# Designing a minibinder against phosphoenolpyruvate carboxykinase

The target, from phosphoenolpyruvate carboxykinase: MAKRLWSVFTEDMDHCYFSGSPYVERHHIFEGRQGYKEKSENRGFVIPLRYDLHPNGASFKATPENQQIDDKLKRMAQEYYEAHYGSREQFRQEFGRNYLD

The starting binder, 91 residues long: MSKELRHLIRLAEKAFNTWEGRIKDTPAESPSAERLVEGTIRDLEYFIAKFEEAAKRSPEAQPYLDGLKKVYREAKAKLAEVRRVKREMNQ

The predicted pose of the binder on its target:
């Protein structure tokens, strides 16, 4: 049975966090090897996004608002983690690296 | 104003900001331009329909509907430009 996905950033999982679009995927902020997808789900680091706003192929004008969405999301998640869950070192151990310089 | 209308307004504002900050100025020759503008047009059609219904019950919705229609015209013009440039690049 699939686990209900949730987010620390929004209660509205049906509209894109950035664009308001109703045409979304539920994006895991951290994923890949080492169980990061599950860790993201456990911490609420999931967010609804319009598919074509992902940074892996999207070309946006370089402005503060056009910063890579992936980088922005990881920084947001680390800021939340440090405010609510644990220290910067605990974050680095759980998610593999530091995203806040 | 109702809770539902306030939420709809916040969503539409996100759409305006994304168009203004990210998609409007995407170069027409970008490989992703057509997809991004098409996605935005779909979103605007969704919001226009929602705001047309809302405006029947709440006059406060009308300025947002008007703004959405203006952006919709701009996005349609951008899509035409993107498609023209794409044809020129292929020929």

The site centers on a target loop running from H15 to Y23, with the target's R50, D52 and E65 nearby. The binder meets it with helices 1 and 2. All structures and effects described here come from computer models, and none has been checked in the laboratory.

Mutations always refer to the binder. Each design is made from, and compared with, the best so far, called the parent sequence.

## The two helices against the target loop

Binder K14 hydrogen-bonds to the backbone of target Y17 and lies against target F18, S19 and G20. Binder D43 hydrogen-bonds to target S21 and forms a salt bridge with target R50. What happens with K14->A and D43->F together?

Result: The design scores far below the parent sequence, with no reliable binding pose. Neither new side chain can make those polar bonds, a likely cause, though the blame cannot be divided.

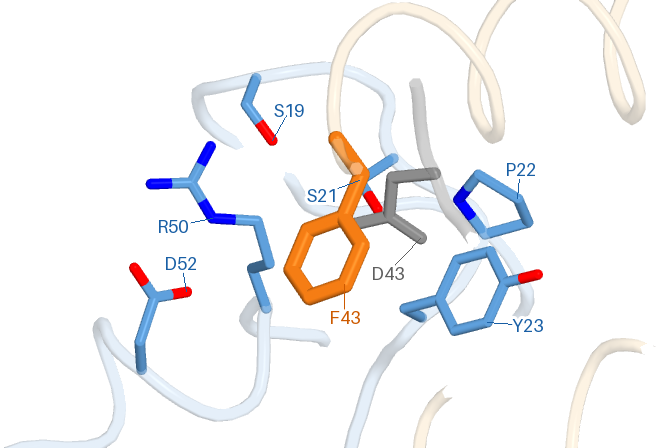
D43->F near target S21 and R50, with the old side chain gray, the new one orange and target residues blue. Only one of the repeated predictions is pictured each time, with dashes for its possible hydrogen bonds; a bond that most other predictions lack is treated as absent in the text.

What if K14->R keeps the charge beside target Y17, while T26->E changes a binder loop residue that has no steady contact?

Result: The predicted effect is negative. R14 bonds to the backbone of target C16 instead, and binder L11 loses touch with target G20. E26 sits close to target E65, so repulsion between the acids may contribute.

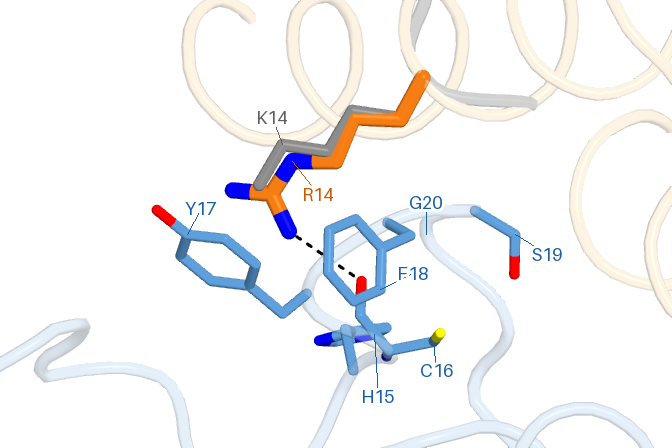
K14->R beside target C16 to G20.

In helix 2, L36 rests on target D52 and bonds through its backbone to target R50, while Y46 hydrogen-bonds to target H15 and leans on target P22. How do L36->E and Y46->N fare?

Result: Binding is predicted to be much weaker, and the model finds no convincing pose. An acid beside target D52, the loss of the tyrosine ring, or both could be responsible.

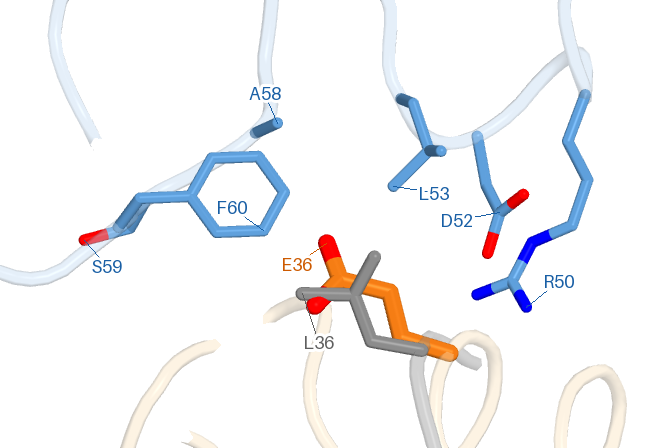
L36->E near target R50, D52 and L53.

## Helix 1 beside target F18

Binder T18 hydrogen-bonds to the backbone of target F18 and touches target S19. What does T18->V do?

Result: It is predicted to impair binding severely, leaving the pose uncertain. Valine has threonine's shape without its hydroxyl, so it probably gives up the bond and gains nothing in exchange.

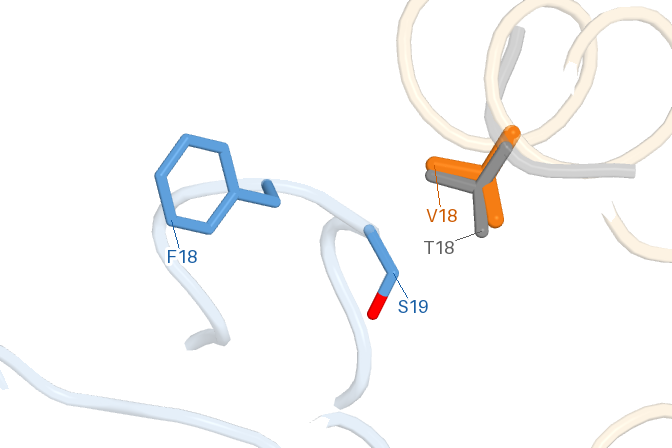
T18->V beside target F18 and S19.

And what of T18->F, which puts an aromatic ring in place of the same hydrogen-bonding threonine?

Result: This design is predicted to bind more tightly and becomes the parent sequence. The ring nestles against target F18, S19 and L53. Binder S32 gains contact with target T63, while binder L11 and L36 let go of target G20 and D52. Covering the hydrophobic patch apparently more than repays the lost bond.

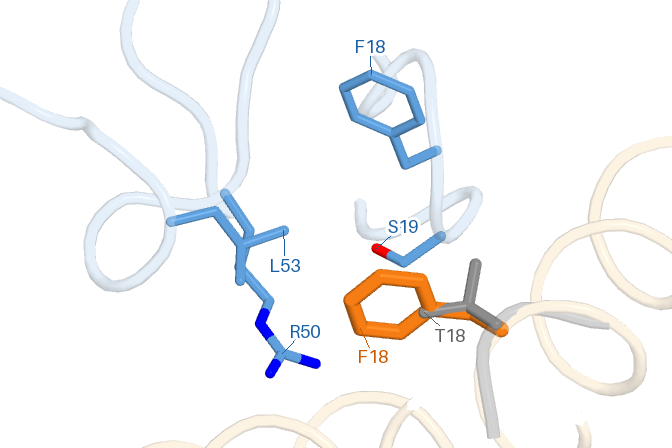
T18->F among target F18, S19, R50 and L53.

## The binder loop and its flanking helices

Binder T26 now just grazes target E65, and A49 in helix 2 has no steady contact. What follows from T26->I with A49->P?

Result: The predicted effect is positive, and both mutations join the parent sequence. I26 settles against target E65, binder L36 regains target D52, and the backbone of binder G39 bonds to target R50. P49 makes no lasting contact. Isoleucine may cover the glutamate's carbon chain, or proline may reshape helix 2; neither is tested alone.

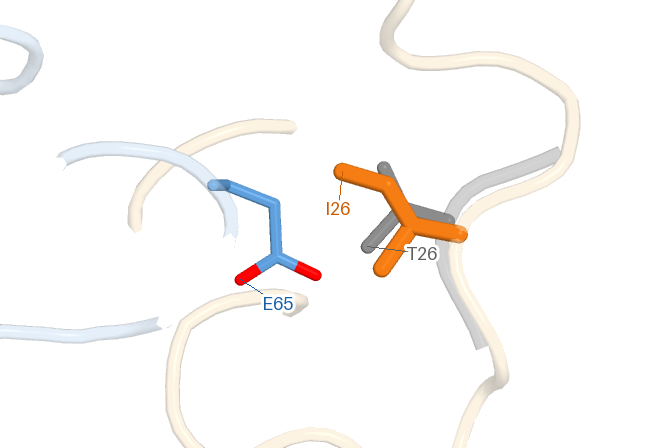
T26->I beside target E65.

Binder A15 shares a backbone-to-backbone hydrogen bond with target S19. How does A15->N compare?

Result: It scores far below the parent sequence. The binder shifts, N15 holds no steady contact, and binder K14 and S32 lose packing. Such a close backbone approach probably leaves room for only a small side chain.

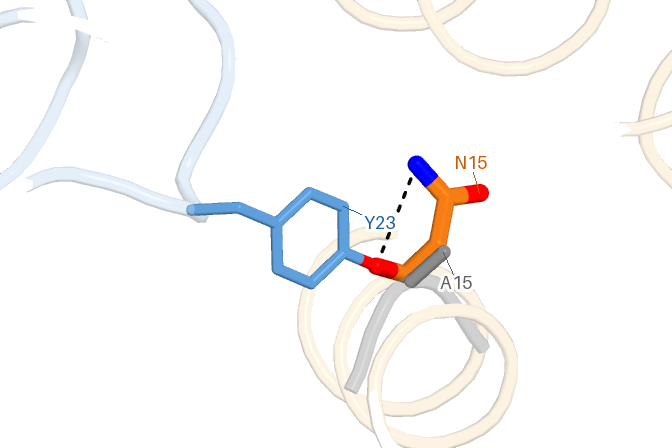
A15->N, shown with target Y23.

Binder F18 covers target F18, S19 and L53, and binder D43 pairs with target S21 and R50. What comes of F18->M plus D43->L?

Result: The pair is predicted to weaken binding greatly, and no dependable pose emerges. Both designs that replace D43 fare this way, which suggests its polar bonds matter, but each carries a second mutation.

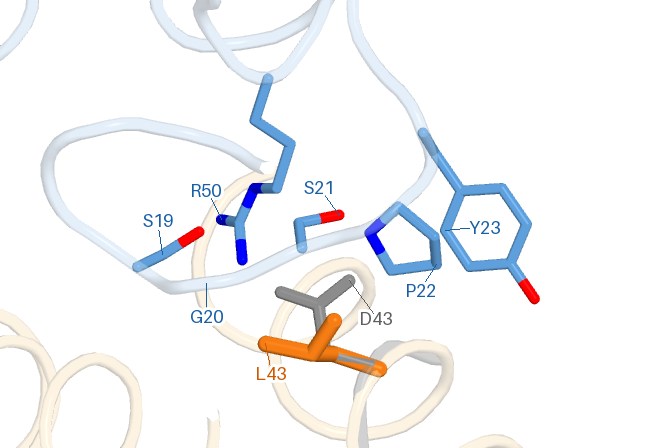
D43->L near target S21 and R50.

Binder S30 hydrogen-bonds to target E65, and binder T40 to target R50. What is the effect of S30->D with T40->W?

Result: The predicted effect is strongly negative. The pose moves, D30 has no stable contact, and W40 only brushes target R50. Binder R22, I26 and S32 also lose packing. Charge repulsion at position 30 and excess bulk at position 40 are both plausible causes.

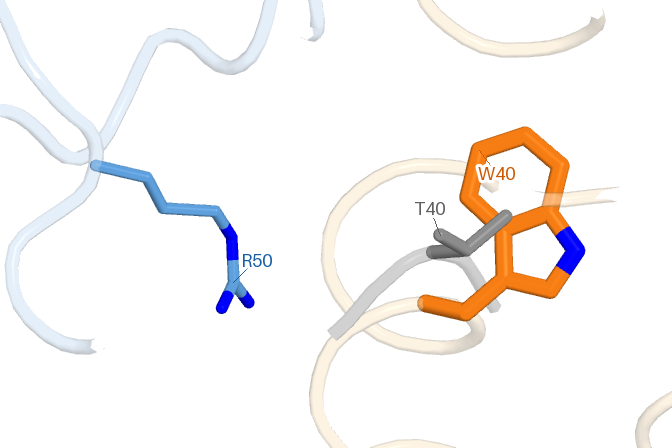
T40->W beside target R50.

## Across the loops and helices

Binder S58 lies in a loop with no steady target contact. Does S58->D matter?

Result: Predicted binding is essentially unchanged, and the parent sequence stays. D58 makes no contact either, so its charge is probably too distant to count.

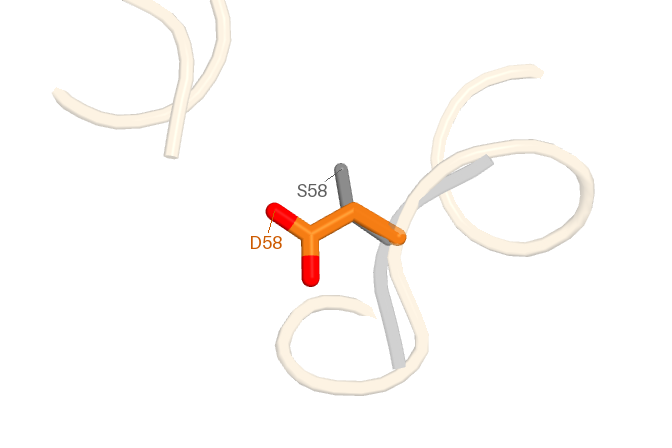
S58->D, with no target residue close enough to draw.

Binder K14 still bonds to the backbone of target Y17, and binder I26 rests on target E65. How does K14->R do alongside I26->L?

Result: The design scores level with the parent sequence and is not kept. R14 again bonds to the backbone of target C16, and L26 preserves the packing. Binder H7 and F18 add contacts with target D12 and R50. Arginine seems acceptable, which points to E26 as the earlier problem, although the parent sequence has since changed.

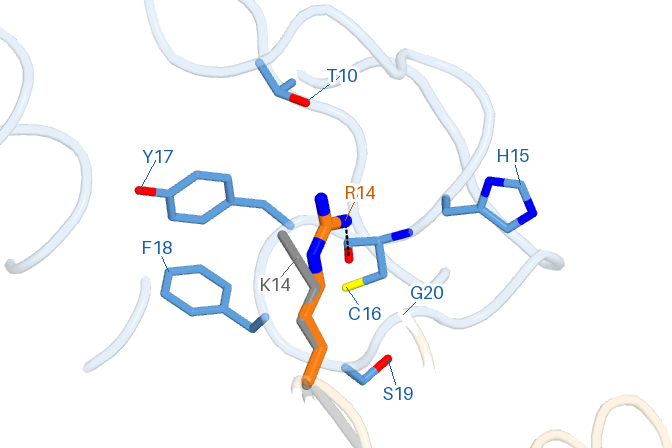
K14->R beside target C16 to G20.

Binder E13, in helix 1, has no lasting contact with the target. What does reversing its charge with E13->K do?

Result: The predicted effect is neutral, so E13 remains. K13 also stays clear of the target, which likely explains the indifference.

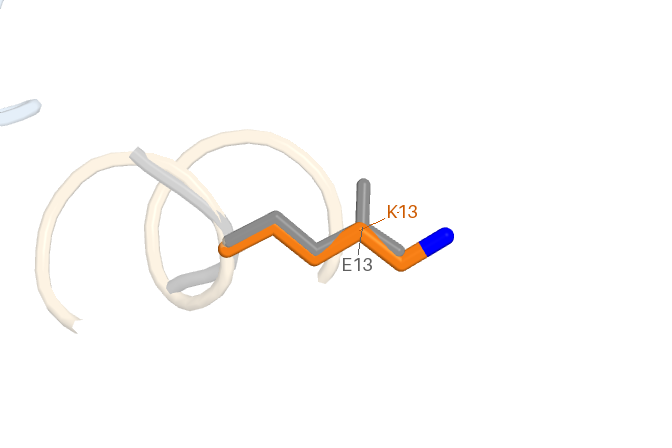
E13->K, with no target residue near enough to show.

Binder L36 now lies against target D52 and E65, with its backbone bonded to target R50. What about L36->N?

Result: It is predicted to bind about as well, and is not adopted. N36 keeps the backbone bond and hydrogen-bonds to target D52, while binder R22 bonds to the backbone of target E65. The polar bonds seem to offset the lost packing.

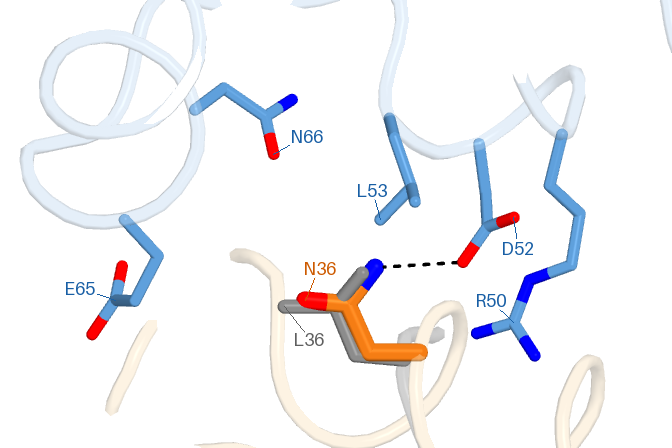
L36->N among target R50, D52 and E65.

## Around target S19 and G20

Binder K14 both bonds to the backbone of target Y17 and presses on target S19 and G20. What happens with K14->L alone?

Result: The design is predicted to bind more weakly. L14 keeps the packing but not the hydrogen bond, suggesting that the positively charged donor tip of lysine or arginine is useful here.

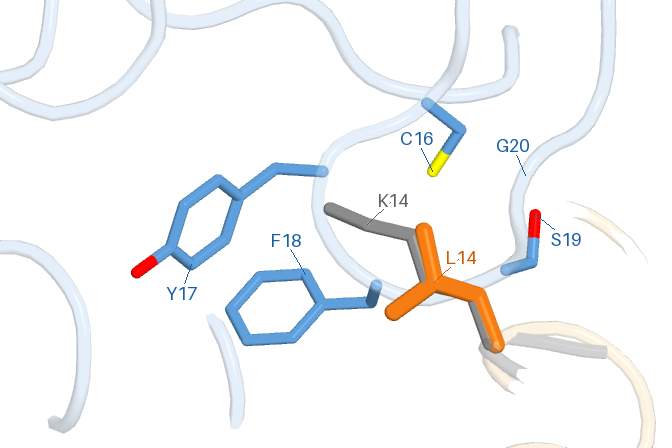
K14->L beside target Y17, S19 and G20.

Binder F47, in helix 2, sits against target G20. What does the added hydroxyl of F47->Y bring?

Result: It scores about the same as the parent sequence, which keeps F47. Y47 bonds to the backbone of target G20 and touches target P22, and binder L11 regains target G20. The new bond may merely repay the cost of taking the hydroxyl out of water.

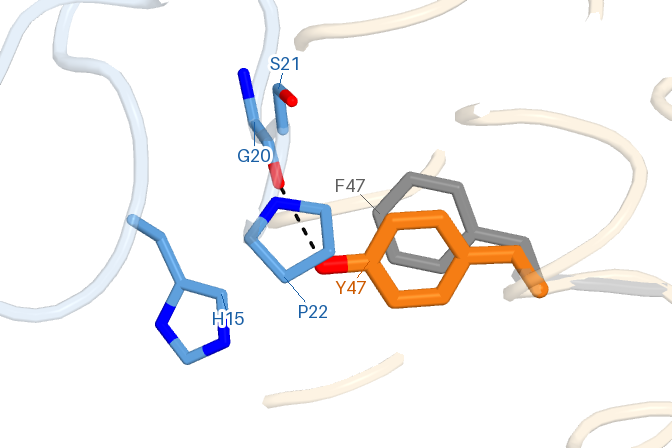
F47->Y near target G20 and P22.

Binder F18 contacts target F18, S19 and L53. How does the same addition fare there, as F18->Y?

Result: It is predicted to impair binding. Y18 touches the same residues, but the bond from binder G39 to target R50 disappears. The hydroxyl finds no partner on the target and may be unwelcome in this hydrophobic patch.

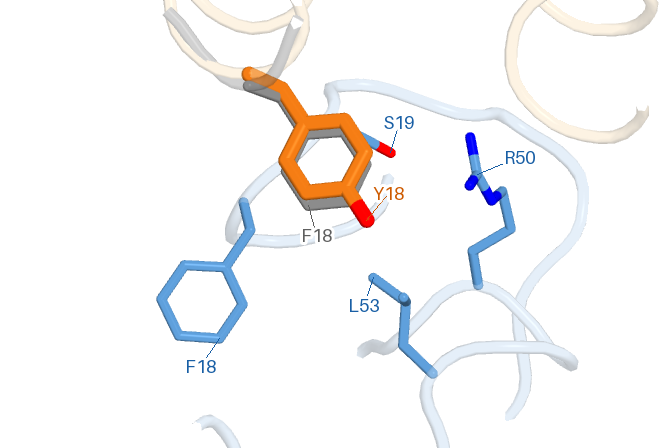
F18->Y among target F18, S19, R50 and L53.

## What the target wants

The best design carries T18->F, T26->I and A49->P. It is predicted to bind much more tightly than the starting binder, with a confidently modelled interface.

Its sequence: MSKELRHLIRLAEKAFNFWEGRIKDIPAESPSAERLVEGTIRDLEYFIPKFEEAAKRSPEAQPYLDGLKKVYREAKAKLAEVRRVKREMNQ

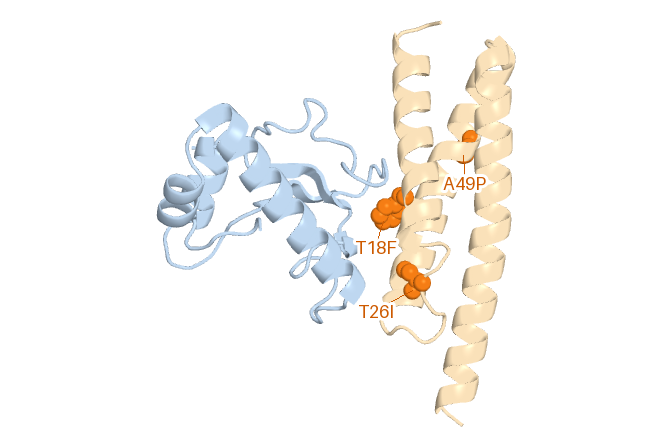
The final complex, with the target pale blue, the binder pale orange and the mutated side chains as orange spheres.

Along helix 1, the predictions favor a long, positively charged hydrogen-bond donor at binder position 14 and a small residue at 15, where the backbone meets target S19. At 18 they favor phenylalanine, covering target F18 and L53, over threonine, valine or tyrosine.

Along helix 2, they support keeping T40 and D43 as polar partners of target R50, and Y46 against target P22 and Y23, although this evidence comes from paired mutations. Position 36 accepts leucine or asparagine, and 47 accepts phenylalanine or tyrosine.

Near target E65, the predictions favor isoleucine or leucine at binder position 26 and keeping serine at 30. Acids facing target D52 or E65 are best avoided, since every design that introduces one scores lower, albeit with a second mutation present. Added charge away from the interface, at binder positions 13 and 58, makes little predicted difference.